Substitutions in a nanobody directed against acylphosphatase

The target was a metazoan acylphosphatase, a small enzyme that hydrolyses acyl phosphates.

Target sequence: MANNEKLTTVDYEVFGRVQGVFFRKYTQAEGKKLGLVGWVQNTEQGTVRGQLQGPNCKIQAMKAWLKNKGSPKSRIDKAEFSNEKDIQKLVFEDFTVRK

Starting nanobody (VHH) sequence: QLQLVESGGGLVQAGGSLRLSCTASGWALRMGWFRQGPGKEREFVASIFSGSSKIYYADSVKGRFTISRDNAKNTLYLQMNSLKSEDTAVYYCATTYKPDSNGRLSANADYWGKGTRVTVSS

Here is the predicted structure of the unmutated complex.
Amino acid sequence: MANNEKLTTVDYEVFGRVQGVFFRKYTQAEGKKLGLVGWVQNTEQGTVRGQLQGPNCKIQAMKAWLKNKGSPKSRIDKAEFSNEKDIQKLVFEDFTVRK
Amino acid sequence: QLQLVESGGGLVQAGGSLRLSCTASGWALRMGWFRQGPGKEREFVASIFSGSSKIYYADSVKGRFTISRDNAKNTLYLQMNSLKSEDTAVYYCATTYKPDSNGRLSANADYWGKGTRVTVSS
């Protein structure tokens, strides 16, 4: 577990059969379960993207979920993560589904 | 499962002070204190949003109680000064993801401690 509960932000994008399979709903639920904040959105390119913020250990757990599990009907071909850095405050107060 | 353990309750004379502690087994986005006096409903006391350290107090305790958090120890504190007999209650630590309509800790909290008794004698 992270020593001083350092907060991390990361951007993500998930590729595969990830639209039309409730992926955003399950991503929101898993994020809330882990105590994370952020958002999730379908793209016009058929991917799912968003931002995650919270304690580093929970961020790493969420990254694993996005890479290896997803929603029951999904097929995850790849998950990409970018702009990962430490932050002093959370920017978001909830985990939202964006259109 | 997140577990919450309160401590620091006891008997104190009016005008005195106590410090309550609540140790959490892990990260919680919102943590705070409720209390339940004899024959009364459970009421909000104070809370903190861990993400930005926003703090909320019930009007009845403003200026007398101070909430704080030690992130390294996952420990929440409530410093209670200028205690009054009406502060007599079981004090409960609680956590939730969702705030109430005012941004405070929701009374439908996800996890609750077992409580610690505070008795203020005159």

Residues are numbered sequentially along each chain, not by an antibody scheme. The site on the target spanned helices (E5, K32, L34, K58), strands (L7, V37, P55, F95) and loops (G35, L36, Q88, K89, L90, E93, D94), mixing nonpolar and charged surface. All structures and outcomes were computed predictions, untested by experiment.

Each design was made from the working design, the best so far, and compared with it. Substitutions always refer to the binder.

Design 1. T96G was predicted to improve binding over the starting nanobody. Neither threonine nor glycine made a lasting contact with the target, so the contacts did not explain the gain. An indirect effect on the neighbouring binder residue Y97 was possible. T96G was carried forward.

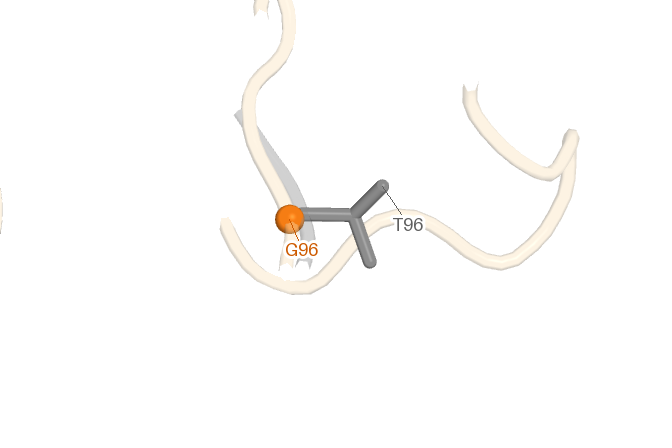
T96G, with no target residue near enough to draw; close-ups show the old side chain in gray, the new one in orange and target residues in blue. Each close-up shows one of several predicted models, with close polar atoms joined by dashes; a bond that most other predictions lack is treated as absent in the text.

Design 2. With W27F, G51Y and Y97T together, predicted affinity decreased sharply. W27 had hydrogen-bonded to the backbone of target G35, G51 to that of L90, and Y97 to those of L36 and F95. The variant could not be placed reliably on the target, and no single substitution could be blamed. None was kept.

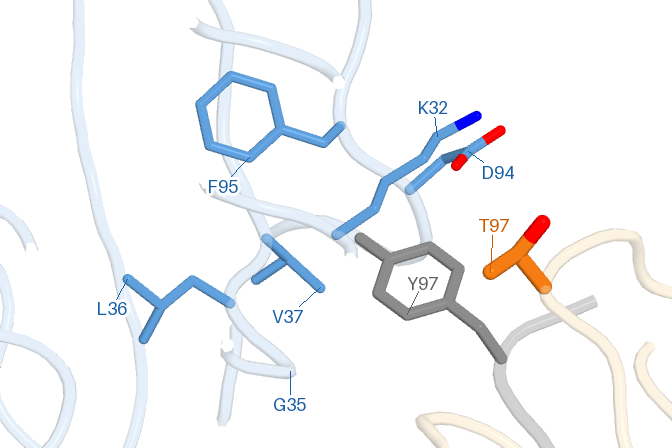
Y97T with target K32, G35, L36, V37, D94 and F95.

Design 3. R30K, S52D and Y97L were predicted to weaken binding greatly. R30 had bonded to the backbone of target E93, while S52 only grazed target K89. No dependable binding geometry emerged. Leucine lacks the ring and hydroxyl of Y97, a plausible cost that this combination did not isolate.

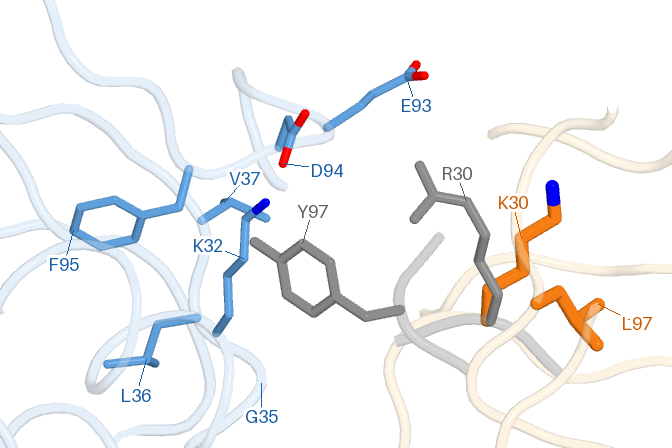
Y97L and R30K, overlaid on the earlier design's pose, with target residues including K32, L36, E93 and F95.

Design 4. The predicted effect of W27F, F49R and G51Y was strongly negative. W27 had rested against target L7, G35 and P55, F49 against E93, and G51 had bonded to L90. The new binding mode was uncertain. Y97 was intact here, so retaining it was not enough to hold the modelled interface.

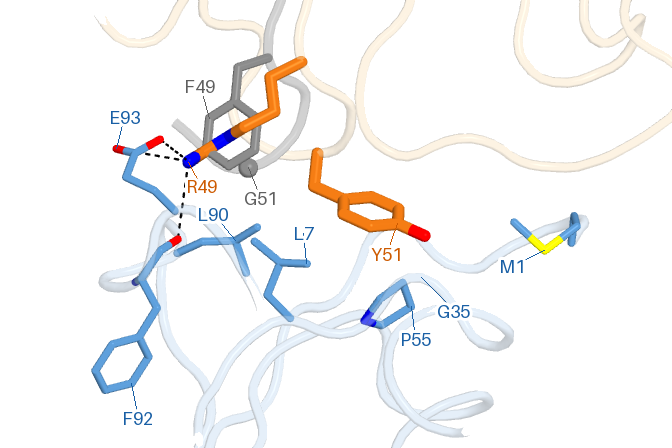
G51Y and F49R with target residues including L7, P55, L90 and E93.

Design 5. G51Y alone was predicted to strengthen binding. The glycine's backbone hydrogen bond with target L90 gave way to a tyrosine that lay against L7 and bonded to the backbone of E5. Binder W27 also gained contact with target K58, and binder S50 with target L90. These additions apparently outweighed the lost bond, and this became the working design.

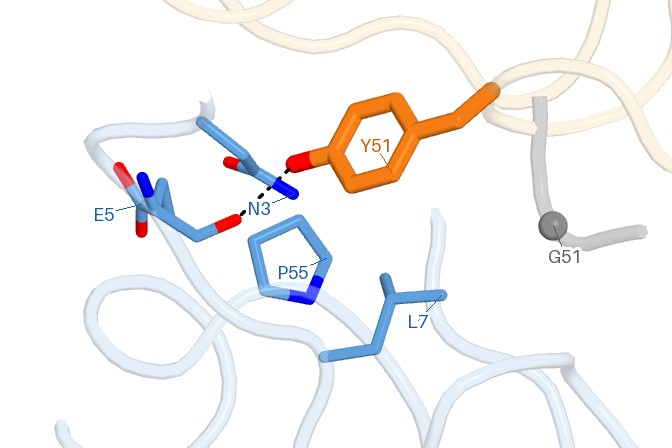
G51Y, with the old binder overlaid on the new pose, beside target N3, E5, L7 and P55.

Design 6. Y51L was predicted to diminish binding. Leucine preserved the nonpolar contact with target L7 but not the hydrogen bond to E5, and binder W27 lost touch with target K58. This suggested that tyrosine's reach and hydroxyl mattered beyond hydrophobicity alone. Y51 stayed.

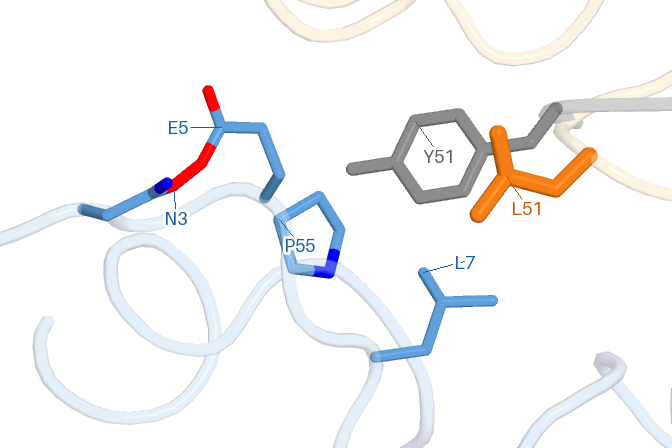
Y51L with target N3, E5, L7 and P55.

Design 7. Combining S50L, Y51K and K54Y caused a large decrease in predicted affinity. S50 had touched target L90, Y51 had engaged E5 and L7, and K54 had formed a salt bridge with E93. An uncharged tyrosine cannot replace that bridge, but without a trustworthy model of the complex the cause remained open.

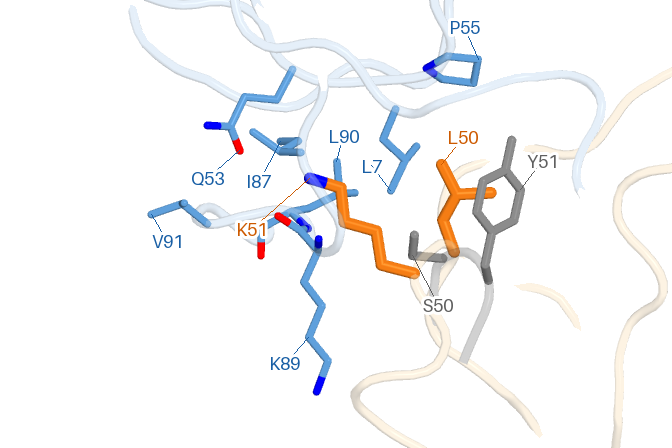
Y51K and S50L, overlaid on the earlier design's pose, with target residues including L7, P55, K89 and L90.

Design 8. F49I, Y51G and S53D together were predicted to boost binding. Where S53 had only brushed target K89, D53 lay against it and formed a salt bridge. G51 regained the backbone bond with L90, giving up the tyrosine's contacts with E5 and L7, and I49 kept contact with E93 but not L90. Binder W27 exchanged target K58 for L7, and binder S50 drew back from L90. The new charge pair was a plausible contributor, although no substitution was isolated. All three entered the working design.

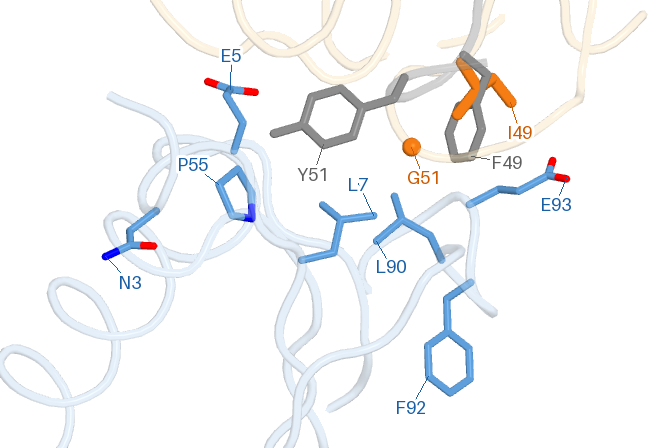
Y51G and F49I with target residues including E5, L7, L90 and E93.

Design 9. W27L, R30H and G51K were predicted to impair binding severely. The original residues had bonded to the backbones of target G35, E93 and L90, respectively, and the variant had no well-defined placement. Leucine's side chain cannot donate a hydrogen bond and histidine is shorter than arginine, so several losses may have coincided.

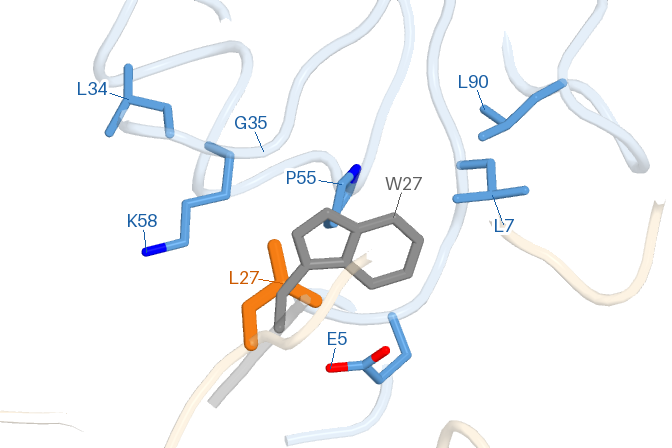
W27L, overlaid on the earlier design's pose, with target residues including L7, G35 and P55.

Design 10. Predicted affinity decreased steeply with W27F, Y97V and P99R. P99 had made no persistent target contact, whereas W27 and Y97 had each supplied a broad ring and hydrogen bonding to the target backbone. The aromatic replacements were therefore the likelier causes, though the complex was too uncertain to show this.

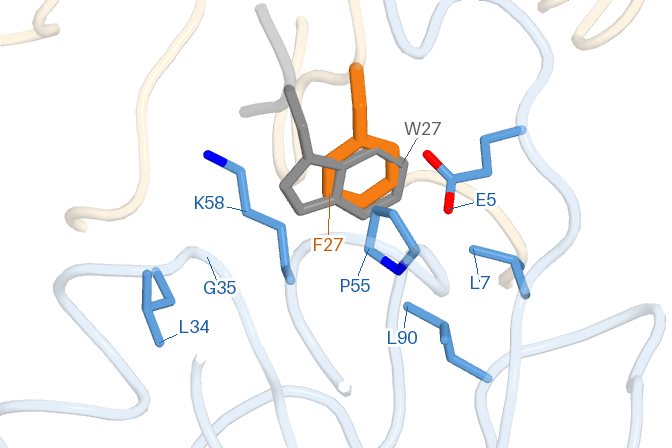
W27F with target residues including L7, G35 and P55.

Design 11. For L29K, S50I and Y56W, the predicted effect was markedly negative. L29 had sat against target V37, while S50 and Y56 had only skimmed L90 and E93. The variant found no convincing position. A charge beside nonpolar V37, or extra bulk at the other two positions, could have been responsible.

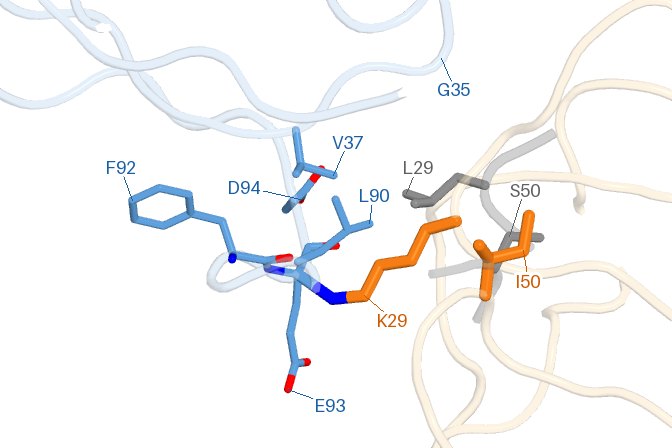
L29K and S50I with target residues including V37, L90 and E93.

Design 12. Y97T alone was predicted to weaken binding greatly. Tyrosine had lain against target K32, G35, L36 and D94 and hydrogen-bonded to the backbones of L36 and F95. Threonine retained only a glancing contact with K32. Although it also carries a hydroxyl, it was presumably too short to reach those backbone groups.

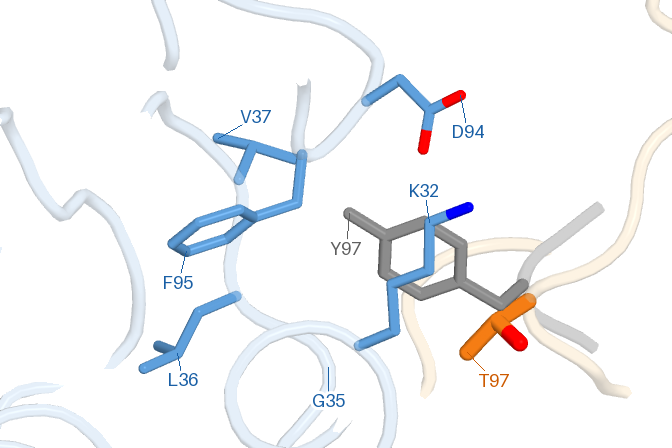
Y97T with target K32, G35, L36, V37, D94 and F95.

Design 13. On its own, W27F sharply decreased predicted affinity. Tryptophan had covered target L7, G35 and P55 and bonded to the G35 backbone; with phenylalanine, the binder could not be positioned reliably. Aromatic character was thus insufficient, probably because this patch suited the larger indole ring and its NH donor.

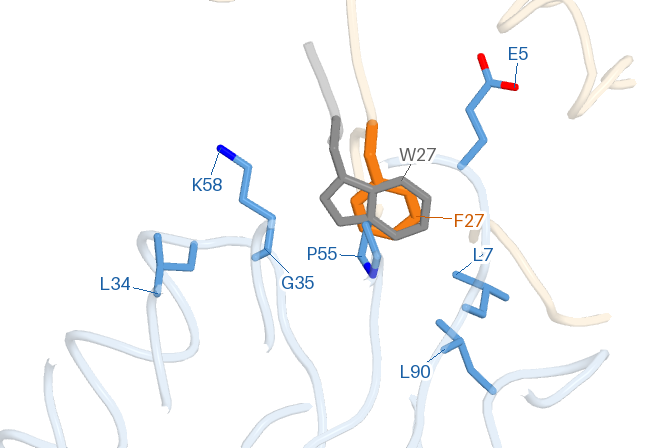
W27F with target E5, L7, L34, G35, P55, K58 and L90.

Design 14. G51I was predicted to diminish binding drastically. Glycine had paired backbone to backbone with target L90, and isoleucine left the binding mode unresolved. Size alone was an unlikely explanation, since tyrosine and leucine had both been accommodated beside L7 in an earlier background. Branching next to the backbone, or the changed binder residues at 49 and 53, may have prevented a similar fit.

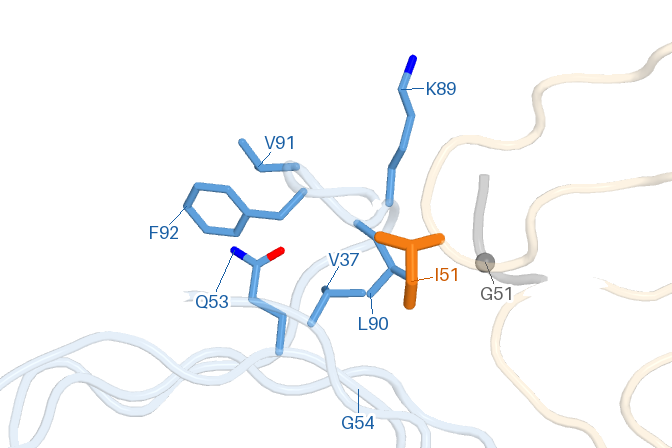
G51I, overlaid on the earlier design's pose, with target residues including V37, K89, L90 and F92.

Design 15. The predicted effect of L29I was strongly negative. Both isomers contacted target V37, so the contacts did not account for the loss. The position may have been sensitive to side-chain shape as well as hydrophobicity.

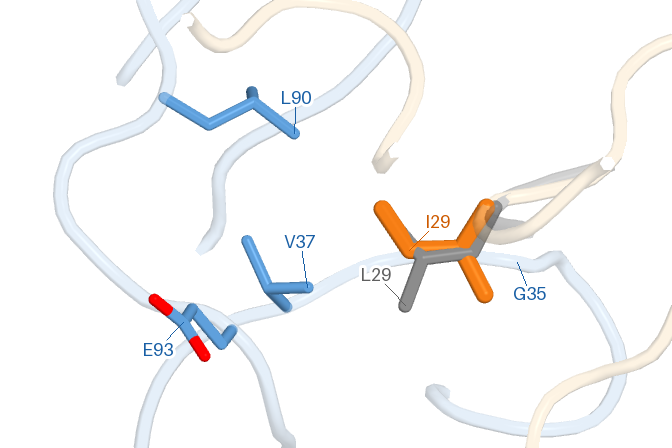
L29I with target G35, V37, L90 and E93.

Design 16. R30H alone was predicted to impair binding severely. Arginine had hydrogen-bonded to the backbone of target E93, and the histidine variant yielded no reliable arrangement. A shorter, mostly neutral side chain probably lacked the reach for that bond and was less suited to this acidic loop.

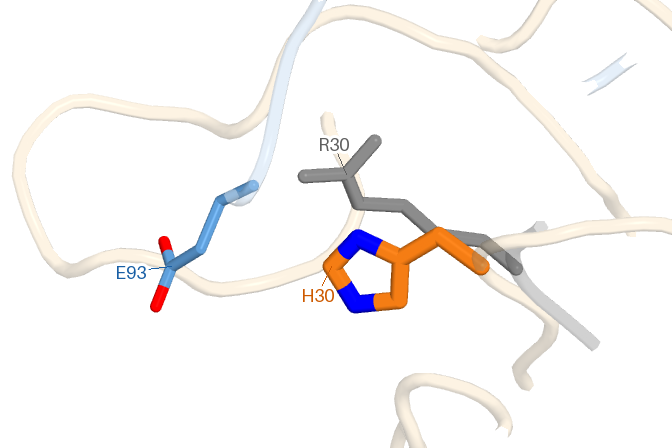
R30H with target E93.

Design 17. With Y97H, predicted affinity decreased. Histidine still met target K32, G35 and D94 and bonded to the L36 backbone, but lost the packing against L36 and the bond to F95. The penalty was milder than for threonine, consistent with a smaller polar ring doing part of tyrosine's job. Y97 was retained.

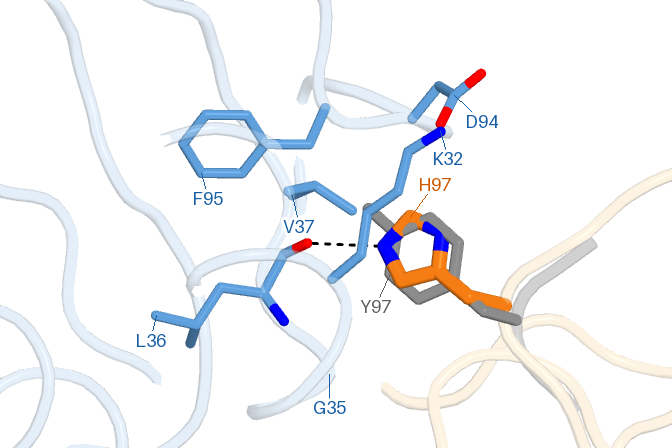
Y97H with target K32, G35, L36, V37, D94 and F95.

Design 18. W27R, S50R and D53T were predicted to weaken binding greatly. They removed the indole from target L7, G35 and P55, put a positive charge where S50 had grazed L90, and took away the acidic partner of K89. The resulting complex was uncertain, and the three effects could not be separated.

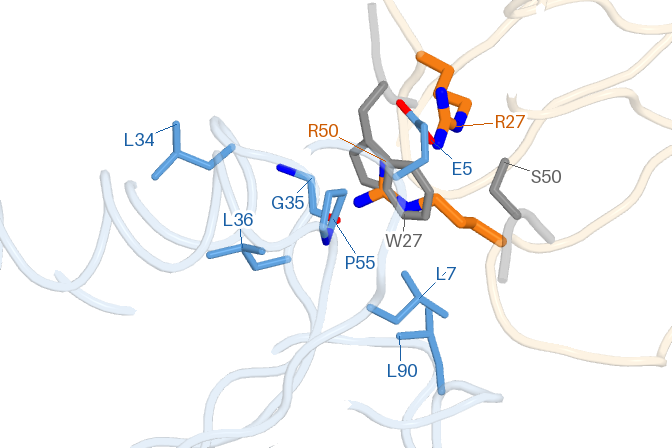
W27R and S50R, overlaid on the earlier design's pose, with target residues including L7, G35, P55 and L90.

Design 8 was the best overall, differing from the start by F49I, S53D and T96G. Its predicted affinity was much higher than that of the starting nanobody, and its interface was modelled with confidence.

Final sequence: QLQLVESGGGLVQAGGSLRLSCTASGWALRMGWFRQGPGKEREFVASIISGSDKIYYADSVKGRFTISRDNAKNTLYLQMNSLKSEDTAVYYCATGYKPDSNGRLSANADYWGKGTRVTVSS

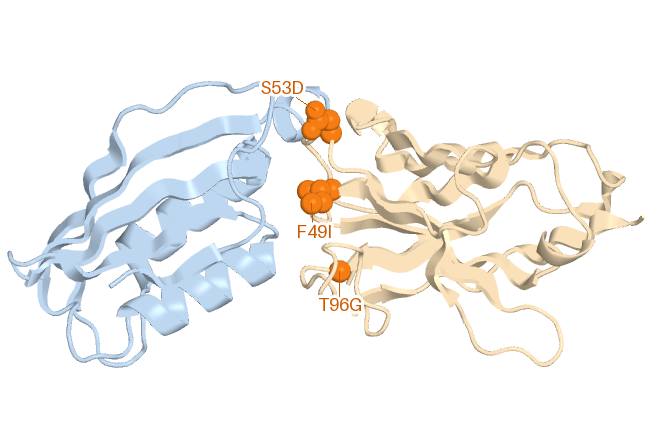
The final complex, with the target in pale blue, the binder in pale orange and side chains that differ from the start as orange spheres.

The predictions favoured a binder that combined close packing with hydrogen bonds to the target's backbone. Two polar aromatics carried much of this: W27 against target L7, G35 and P55, and Y97 bridging the backbones of L36 and F95. The models also preferred leucine at binder position 29 beside target V37, and a long arginine donor at 30 for the E93 backbone.

Around these, the best design paired binder D53 with target K89 and binder K54 with target E93, and placed I49 against E93, although none of these was tested alone. Glycine was preferred to threonine at 96, without direct contact. Position 51 had two favourable options: glycine bonding to target L90 or, in an earlier background, tyrosine reaching E5 and L7. The predictions argued against smaller side chains at 27 and 97, histidine at 30, and isoleucine at 29 or 51. Even conservative exchanges such as W27F and L29I carried large predicted costs.